User: Which surface of this Mammaliicoccus phosphatase does the nanobody cover?

The target, possibly a single domain: MDKVERIIKTIKAEKNRTDKHFKGIEFNIRQNEVVMIFDYDETVNNVKQDPHYIKHNKDPEWLTLEELEKIQQALHEQNIHFIERRDEFM

The starting nanobody: QVQLQESGGGLVQPGGSLRLSCAASGSTSSIYMTGWYRQVPGKERELVATITRSGTTDFADSARGRFTISRGNAKNTVYLQMNNLKPEDTAVYYCWSLYDLKYFRGTWGQGTQVTVSS

Predicted complex (target, then binder):
């Protein structure tokens, strides 16, 4: 399965979960790369620094700018919430 | 707080191999993703390879097929194995670790020089 297809399928699956409060996707954009993070409602499933929170949440994904564009287009089509942040610590 | 220390750089001939190490200390259980980057003087840092806490890896096109990334048994050290090195791989190599997802905070090591020259 192509990387972009896998990620989109994973996001759709996370949106449809009833045992976790998926909030959407956060894209942290640098100059030529993106770190994508799955965002969850911390008041329901998370305690600060809880290892179980990390274990049950999806891992971050590294993306190129081309991959970002494709994923965001799919998120728009599915009405899945996302935000962008510009990371300036490079 | 997480601190990173790179090591393993050096001078190698074209076609040779090197293994870089990124040793983490401090609150290392909070590391979600570690990446190796490289920088040539006068250019921006560029990603080379990443590894997530669950072990998923990814590579820039320039590294794919020649480099591998792995985590040591104690999980505090990330390795970049570089094979079939070319002069264009000459750079300072840095590791970066993401240790706070909520506020998207990461930290850099100080770098290790890799020189590929005959």
């Amino acid at each position: 399965m192509d990387k972009v297809e896998r990620i989109i399928k994973t996001i759709k699956a996370e949106k449809n979960r009833t045992d976790k409060h998926f909030k959407g996707i956060e894209f942290n954009i640098r100059q030529n790369e993106v770190v994508m993070i799955f965002d969850y409602d911390e008041t329901v499933n998370n305690v600060k620094q809880d290892p179980h929170y990390i274990k049950h949440n999806k891992d971050p994904e590294w993306l190129t700018l081309e991959e970002l564009e494709k994923i965001q287009q799919a998120l728009h089509e599915q009405n899945i919430h996302f935000i962008e942040r510009r990371d300036e610590f490079m | 707080q997480v601190q990173l220390q790179e090591s393993g750089g050096g001078l190698v001939q074209p076609g040779g191999s090197l293994r870089l190490s990124c040793a983490a200390s401090g609150s290392t259980s909070s590391i979600y993703m570690t990446g190796w980057y490289r920088q040539v003087p006068g250019k921006e840092r560029e990603l080379v390879a990443t590894i997530t806490r669950s072990g998923t890896t990814d590579f820039a096109d320039s590294a794919r097929g020649r480099f591998t990334i792995s985590r040591g048994n104690a999980k505090n050290t990330v390795y970049l194995q570089m094979n079939n090195l070319k002069p264009e791989d000459t750079a300072v190599y840095y590791c970066w670790s993401l240790y706070d997802l909520k506020y998207f905070r990461g930290t850099w090591g100080q770098g290790t020089q890799v020189t590929v020259s005959s």

Model: It covers a strand surface including the target's Val35, Ile37 and Trp62, the acidic stretch Asp59, Pro60 and Glu61, the loop around Arg30, and the tail at Phe89. Every structure and binding outcome here is a computed prediction, with no assay behind it. Numbering is sequential along each chain, with no antibody scheme.

User: Each candidate alters the best binder so far, the parent. Is G106Q, in CDR3, predicted to outperform it?

Model: No, it underperforms badly. The binder's Gly106 has no stable contact, and with glutamine the nanobody has no reliable placement. The loop may need glycine's flexibility in this particular parent.

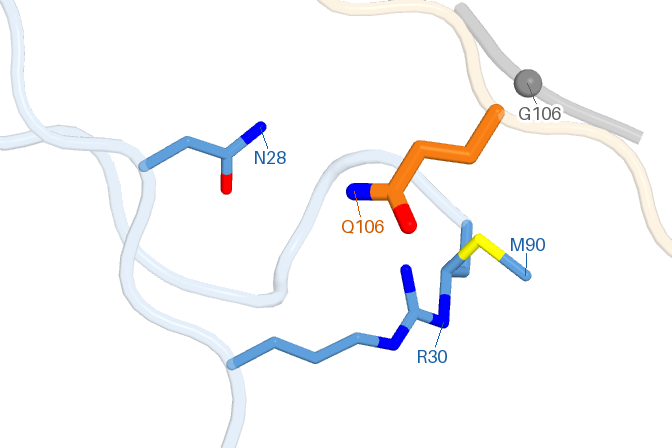
G106Q near the target's Asn28, Arg30 and Met90, with the old side chain gray, the new one orange and target residues blue. Dashes in these pictures mark polar contacts in a single prediction; a bond that most other predictions lack is treated as absent in the text.

User: How would you rate Y32I, in CDR1?

Model: Very harmful to predicted binding, most likely. The binder's Tyr32 only grazes the target's Pro60, yet isoleucine leaves the complex uncertain. So faint a contact hardly explains the loss.

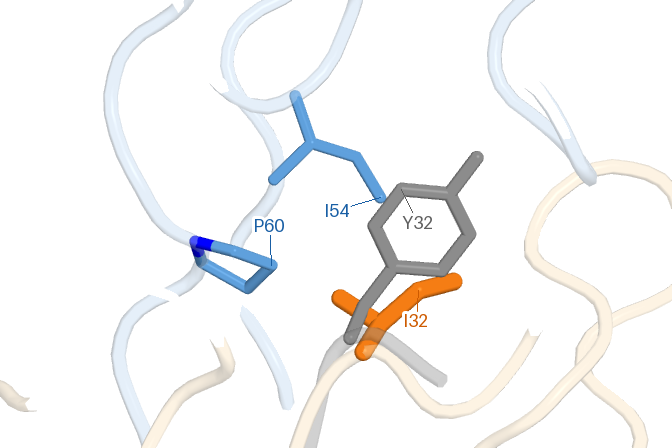
Y32I with the target's Ile54 and Pro60.

User: Assume F104L is introduced in CDR3. Is binding predicted to drop?

Model: Yes, steeply. The binder's Phe104 lies against the target's Asn28, Val35, Ile37 and Phe89. Leucine gives no dependable arrangement, perhaps because this largely hydrophobic patch needs a broad ring to cover it.

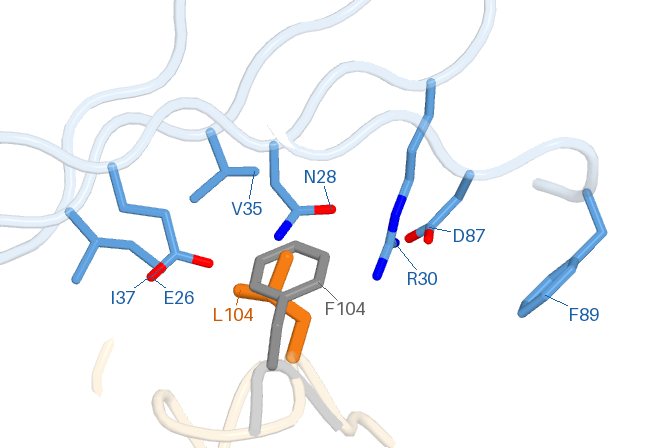
F104L with the target's Asn28, Val35, Ile37 and Phe89.

User: Would T56R, in CDR2, be preferred over the parent?

Model: Yes, it is predicted to bind better and becomes the parent. Threonine makes no lasting contact, whereas arginine forms salt bridges with the target's Asp59 and Glu61 and hydrogen-bonds to the Pro60 backbone. That apparently outweighs the like charge of the target's nearby Arg6. The binder's Leu98 also settles against Pro60.

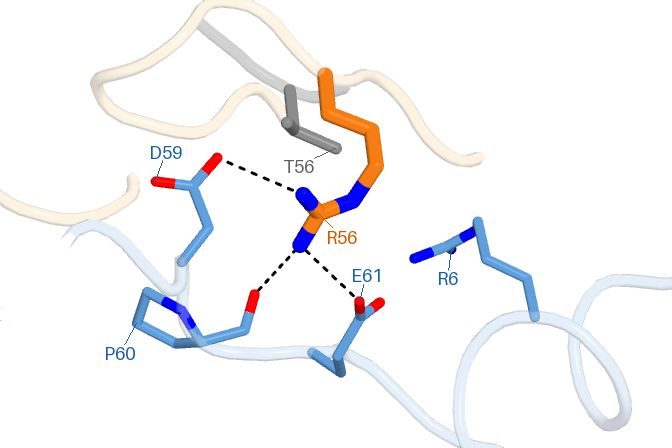
T56R with the target's Arg6, Asp59, Pro60 and Glu61.

User: Do Y32W, R56K and CDR3's K102R together outperform the parent?

Model: No, they are predicted to underperform. Tryptophan touches the target's Pro60 as tyrosine does, and the binder's Arg102 merely brushes the target's Arg85. Lysine keeps the bridge to Glu61 but loses Asp59 and the backbone hydrogen bond. Arginine's wider bonding reach may matter at 56, though no substitution is isolated here.

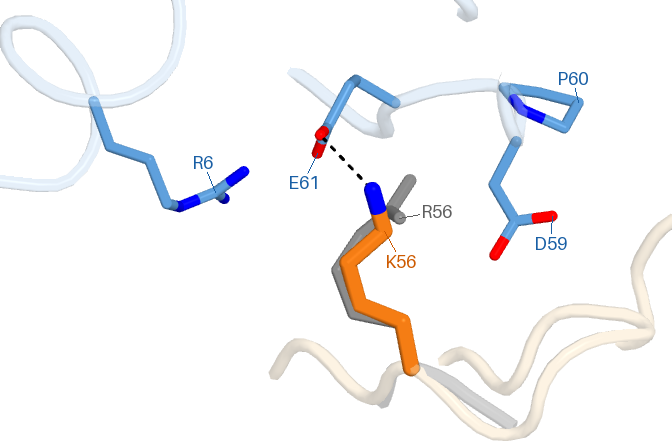
R56K with the target's Arg6, Asp59, Pro60 and Glu61.

User: How does S54T, in CDR2, rate?

Model: Neutral for predicted binding, most likely, so serine stays. Both hydroxyls hydrogen-bond to the target's Asp59, and threonine's added contact with that residue brings no evident benefit.

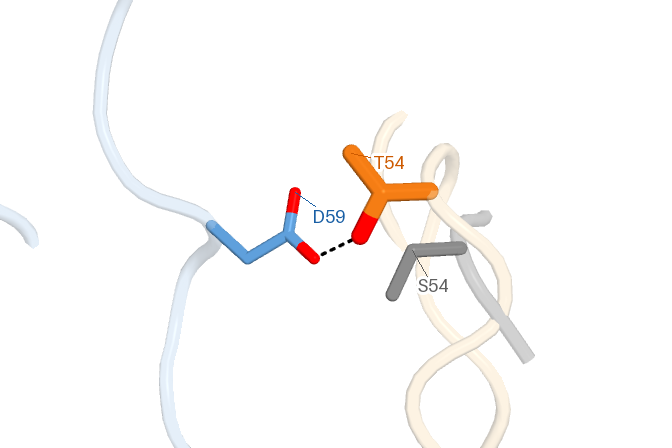
S54T with the target's Asp59.

User: Suppose F104M is introduced. Should binding drop?

Model: Yes, it is predicted to drop. Methionine retains the target's Asn28 and Val35 and reaches Met90, but gives up Ile37, while the binder's Leu98 leaves Pro60. Like leucine, it seems an incomplete replacement for a flat ring.

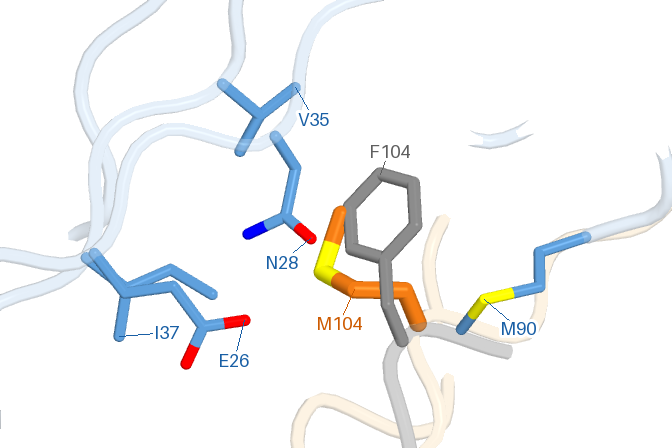
F104M with the target's Asn28, Val35, Ile37 and Met90.

User: Would Y32R be preferred for engaging the target?

Model: Yes, it binds better in the prediction and is carried forward. Arginine preserves tyrosine's contact with the target's Pro60 and adds a salt bridge to Asp59, which also gains a hydrogen bond with the binder's Ser54 backbone. A long, positive side chain plausibly serves both the proline and the acid.

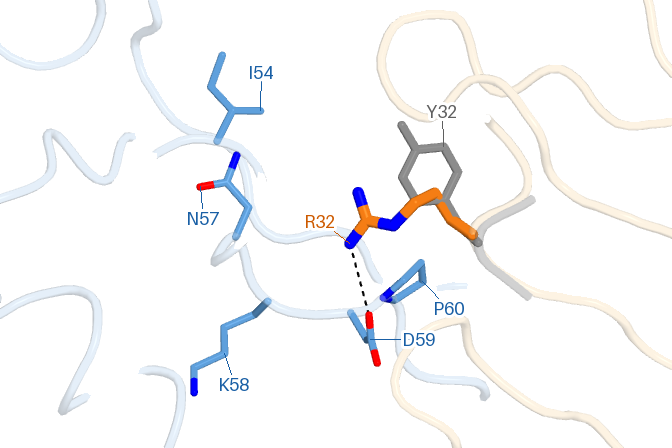
Y32R with the target's Asn57, Lys58, Asp59 and Pro60.

User: Does R32S, with L98D and Y103E in CDR3, beat the parent?

Model: No, it is predicted to fall far short, with no trustworthy placement. The binder gives up Arg32, which bridges to the target's Asp59, and Leu98, which rests against Pro60; its Tyr103 has no regular partner. Adding acids near an acidic surface may hurt too, but the blame cannot be divided.

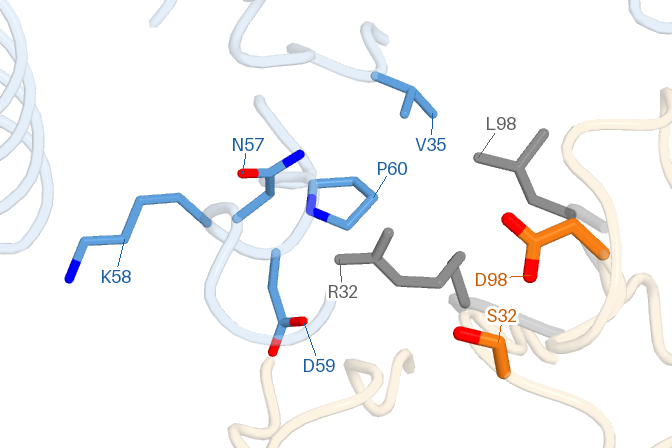
R32S and L98D, overlaid on the parent's pose, with the target's Val35, Asp59 and Pro60.

User: What is your rating of L98I?

Model: Very harmful to predicted binding, most likely. Leucine contacts the target's Pro60, while the isoleucine variant finds no convincing fit. Both are hydrophobic, so the position of the branch probably matters.

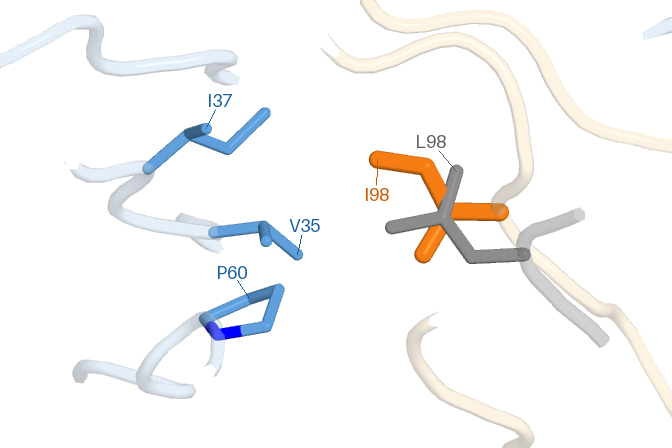
L98I with the target's Val35, Ile37 and Pro60.

User: With K102G, is binding predicted to drop?

Model: Yes, sharply, although neither residue holds a target contact. The binder's Leu101 loses the target's Ile37, and its Phe104 loses Asn28. The binder's Ser54 backbone bond to Asp59 also goes, while its Leu47 gains one to Glu33. The effect looks indirect, perhaps through CDR3's shape.

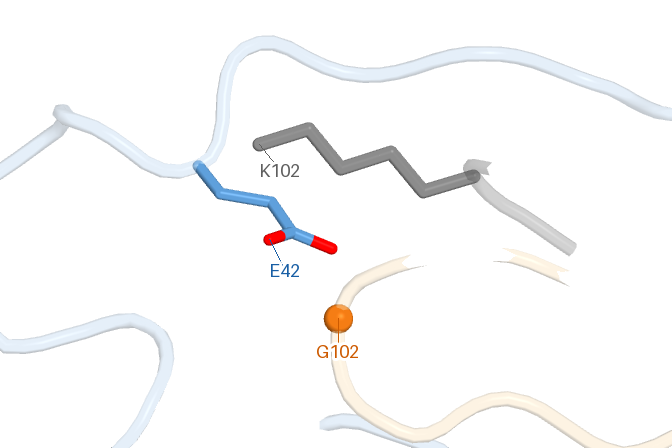
K102G near the target's Glu42, with the parent overlaid on the variant's pose.

User: Would W96R, L101K and F104L, all in CDR3, be preferred?

Model: No, the parent is predicted to bind far better. The binder's position 96 trades the target's Phe89 for Trp62 and a salt bridge to Glu33, close to positive Arg30. Its Lys101 loses Ile37, which its Leu104 still touches. The nanobody shifts, breaking its Arg32 bridge to Asp59 and its Asp58 bridge to Lys3. The combined loss of hydrophobic bulk may be responsible.

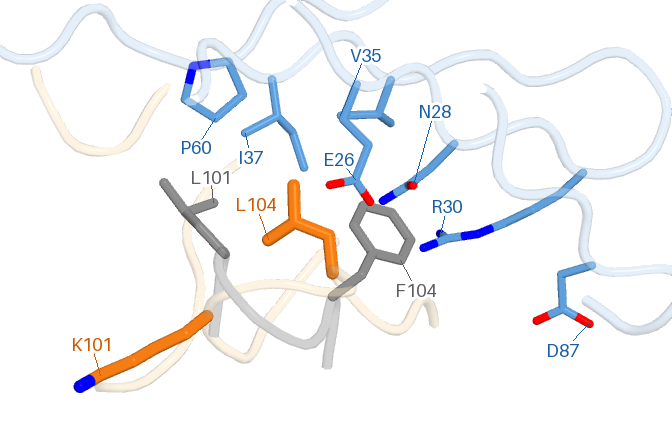
F104L and L101K with the target's Arg30, Val35, Ile37 and Pro60.

User: Does D100N, in CDR3, outperform the parent?

Model: No, it is predicted to underperform. Neither side chain engages the target consistently, but the binder's Leu101 loses the target's Ile37, and its Phe104 loses Asn28 and Val35. Aspartate may help position those neighbours.

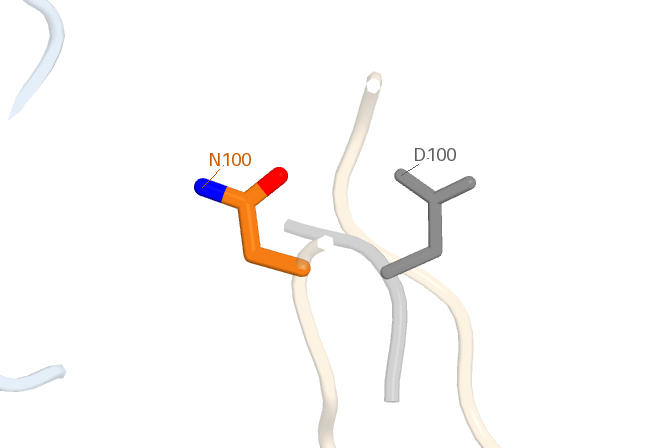
D100N, with no target residue close enough to draw.

User: How would you rate K102R alone?

Model: Very harmful to predicted binding, most likely. Arginine, like lysine, finds no stable partner, and the target's Asp59 loses its bridge to the binder's Arg32 and its bond to the Ser54 backbone. Keeping the charge is evidently insufficient, and local contacts do not explain why.

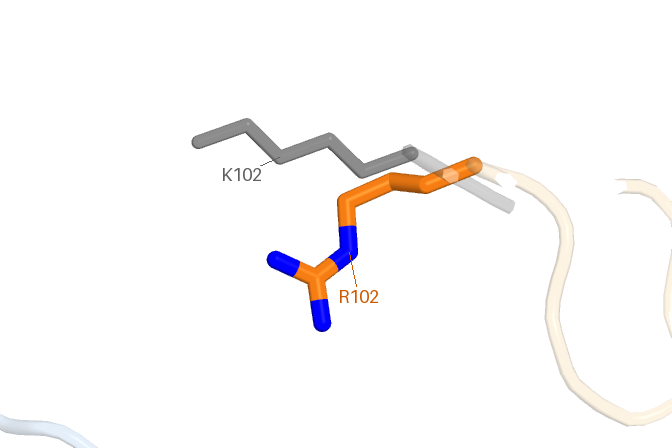
K102R, with no target residue near enough to show.

User: Assume S54D, Y103R and G106Q go in together. Is binding expected to drop?

Model: No, it is predicted to rise, making this candidate the parent. The binder's positions 103 and 106, previously unengaged, now reach the target's tail. Arg103 hydrogen-bonds to the Met90 backbone, while Gln106 bonds to Arg30 and the Glu88 backbone and leans against Phe89.

The binder's Asp54 keeps the backbone bond to the target's Asp59 but replaces serine's side-chain bond with a like charge. The binder's Thr52 loses its bond to Asp59, while its Arg53 gains bonds involving that residue and the Lys55 and Asn57 backbones. No single substitution earns the credit. G106Q alone fares badly in the starting design, so its effect appears to depend on context.

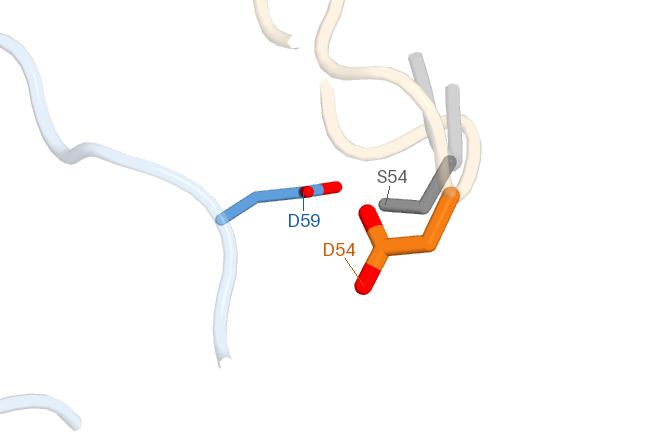
S54D with the target's Asp59.

User: Would reverting with R32Y be preferred?

Model: No, the parent is predicted to bind far better. Tyrosine keeps the target's Pro60 but loses the Asp59 salt bridge and the hydrogen bonds arginine now makes to the Asn57 and Lys58 backbones. Those polar contacts are probably arginine's advantage.

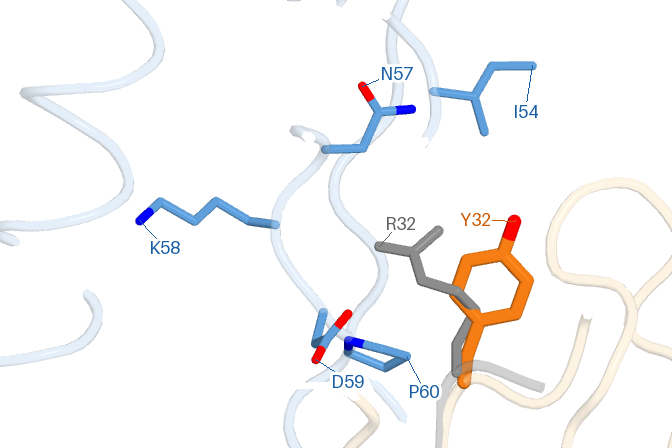
R32Y with the target's Asn57, Lys58, Asp59 and Pro60.

User: Does D58L, in CDR2, outperform the parent?

Model: No, it is predicted to do far worse, with no well-defined complex. The binder's Asp58 forms a salt bridge with the target's Lys3. Leucine cannot, which likely removes an anchor.

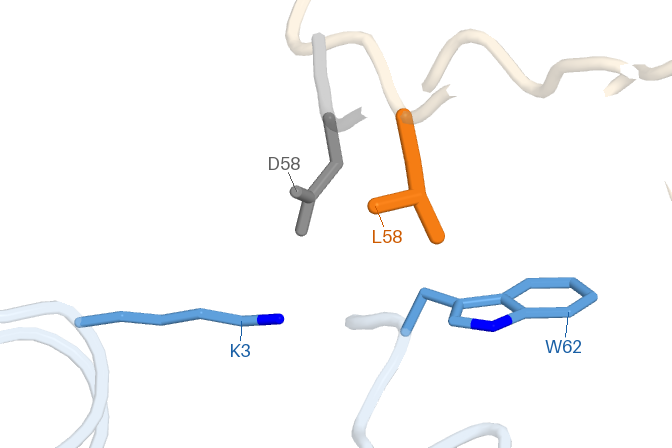
D58L with the target's Lys3 and Trp62.

User: How does M33A, in CDR1, rate?

Model: Very harmful to predicted binding, most likely. Methionine lies along the target's Pro60 and Glu61. Alanine is probably too short to fill that space, and the placement becomes unreliable.

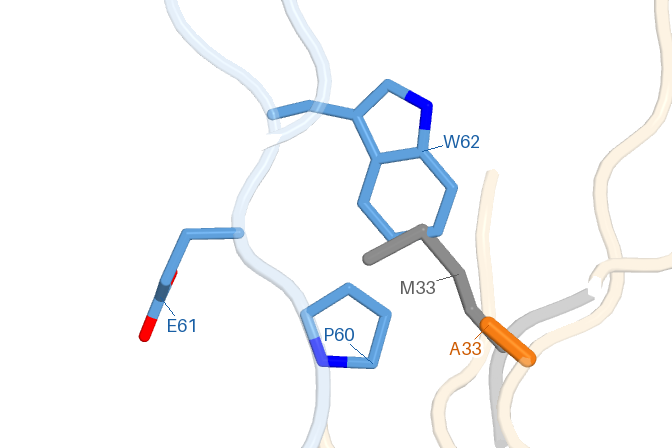
M33A with the target's Pro60, Glu61 and Trp62.

User: If L98E is introduced, is binding predicted to drop?

Model: Yes, greatly. Leucine sits against the target's Pro60 and Phe89. Glutamate instead touches Val35 and forms a salt bridge with Arg30, which loses contact with the binder's Trp96. The new bridge apparently cannot repay the loss of a well-fitting hydrophobic side chain.

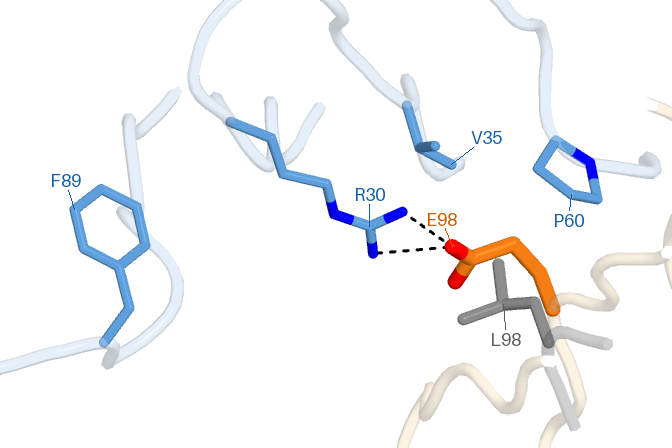
L98E with the target's Arg30, Val35, Pro60 and Phe89.

User: Which design is best overall, and what does this target want?

Model: The best carries Y32R, S54D, T56R, Y103R and G106Q. It has a confidently modelled interface and is predicted to bind far better than the start.

Its sequence: QVQLQESGGGLVQPGGSLRLSCAASGSTSSIRMTGWYRQVPGKERELVATITRDGRTDFADSARGRFTISRGNAKNTVYLQMNNLKPEDTAVYYCWSLYDLKRFRQTWGQGTQVTVSS

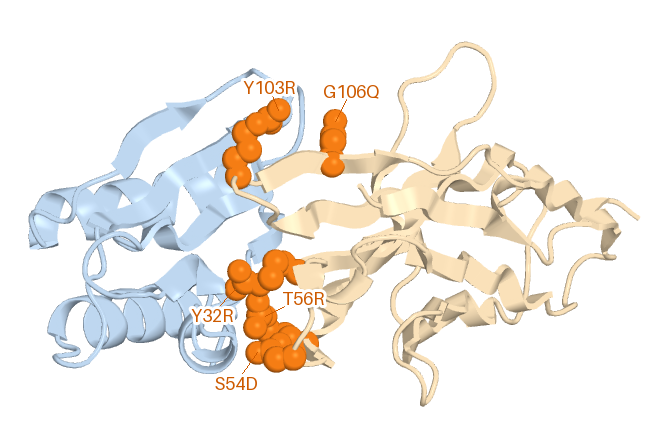
The whole final complex, target pale blue and binder pale orange, with side chains that differ from the start as orange spheres.

The predictions favor arginines at binder positions 32 and 56, where they reach the target's Asp59, Glu61 and nearby backbone, and aspartate at 58, opposite Lys3. They favor closely fitted hydrophobic residues over the target's Pro60, Ile37 and Phe89: the binder's Met33, Leu98 and aromatic Phe104. The binder's Arg103 and Gln106 add hydrogen bonds to the target's tail, but are supported only as a set with Asp54.

The predictions argue against shrinking, reshaping or charging those hydrophobic residues, even for a new salt bridge. They also favor keeping the binder's Asp100 and Lys102, where even conservative substitutions weaken modelled binding despite little direct contact.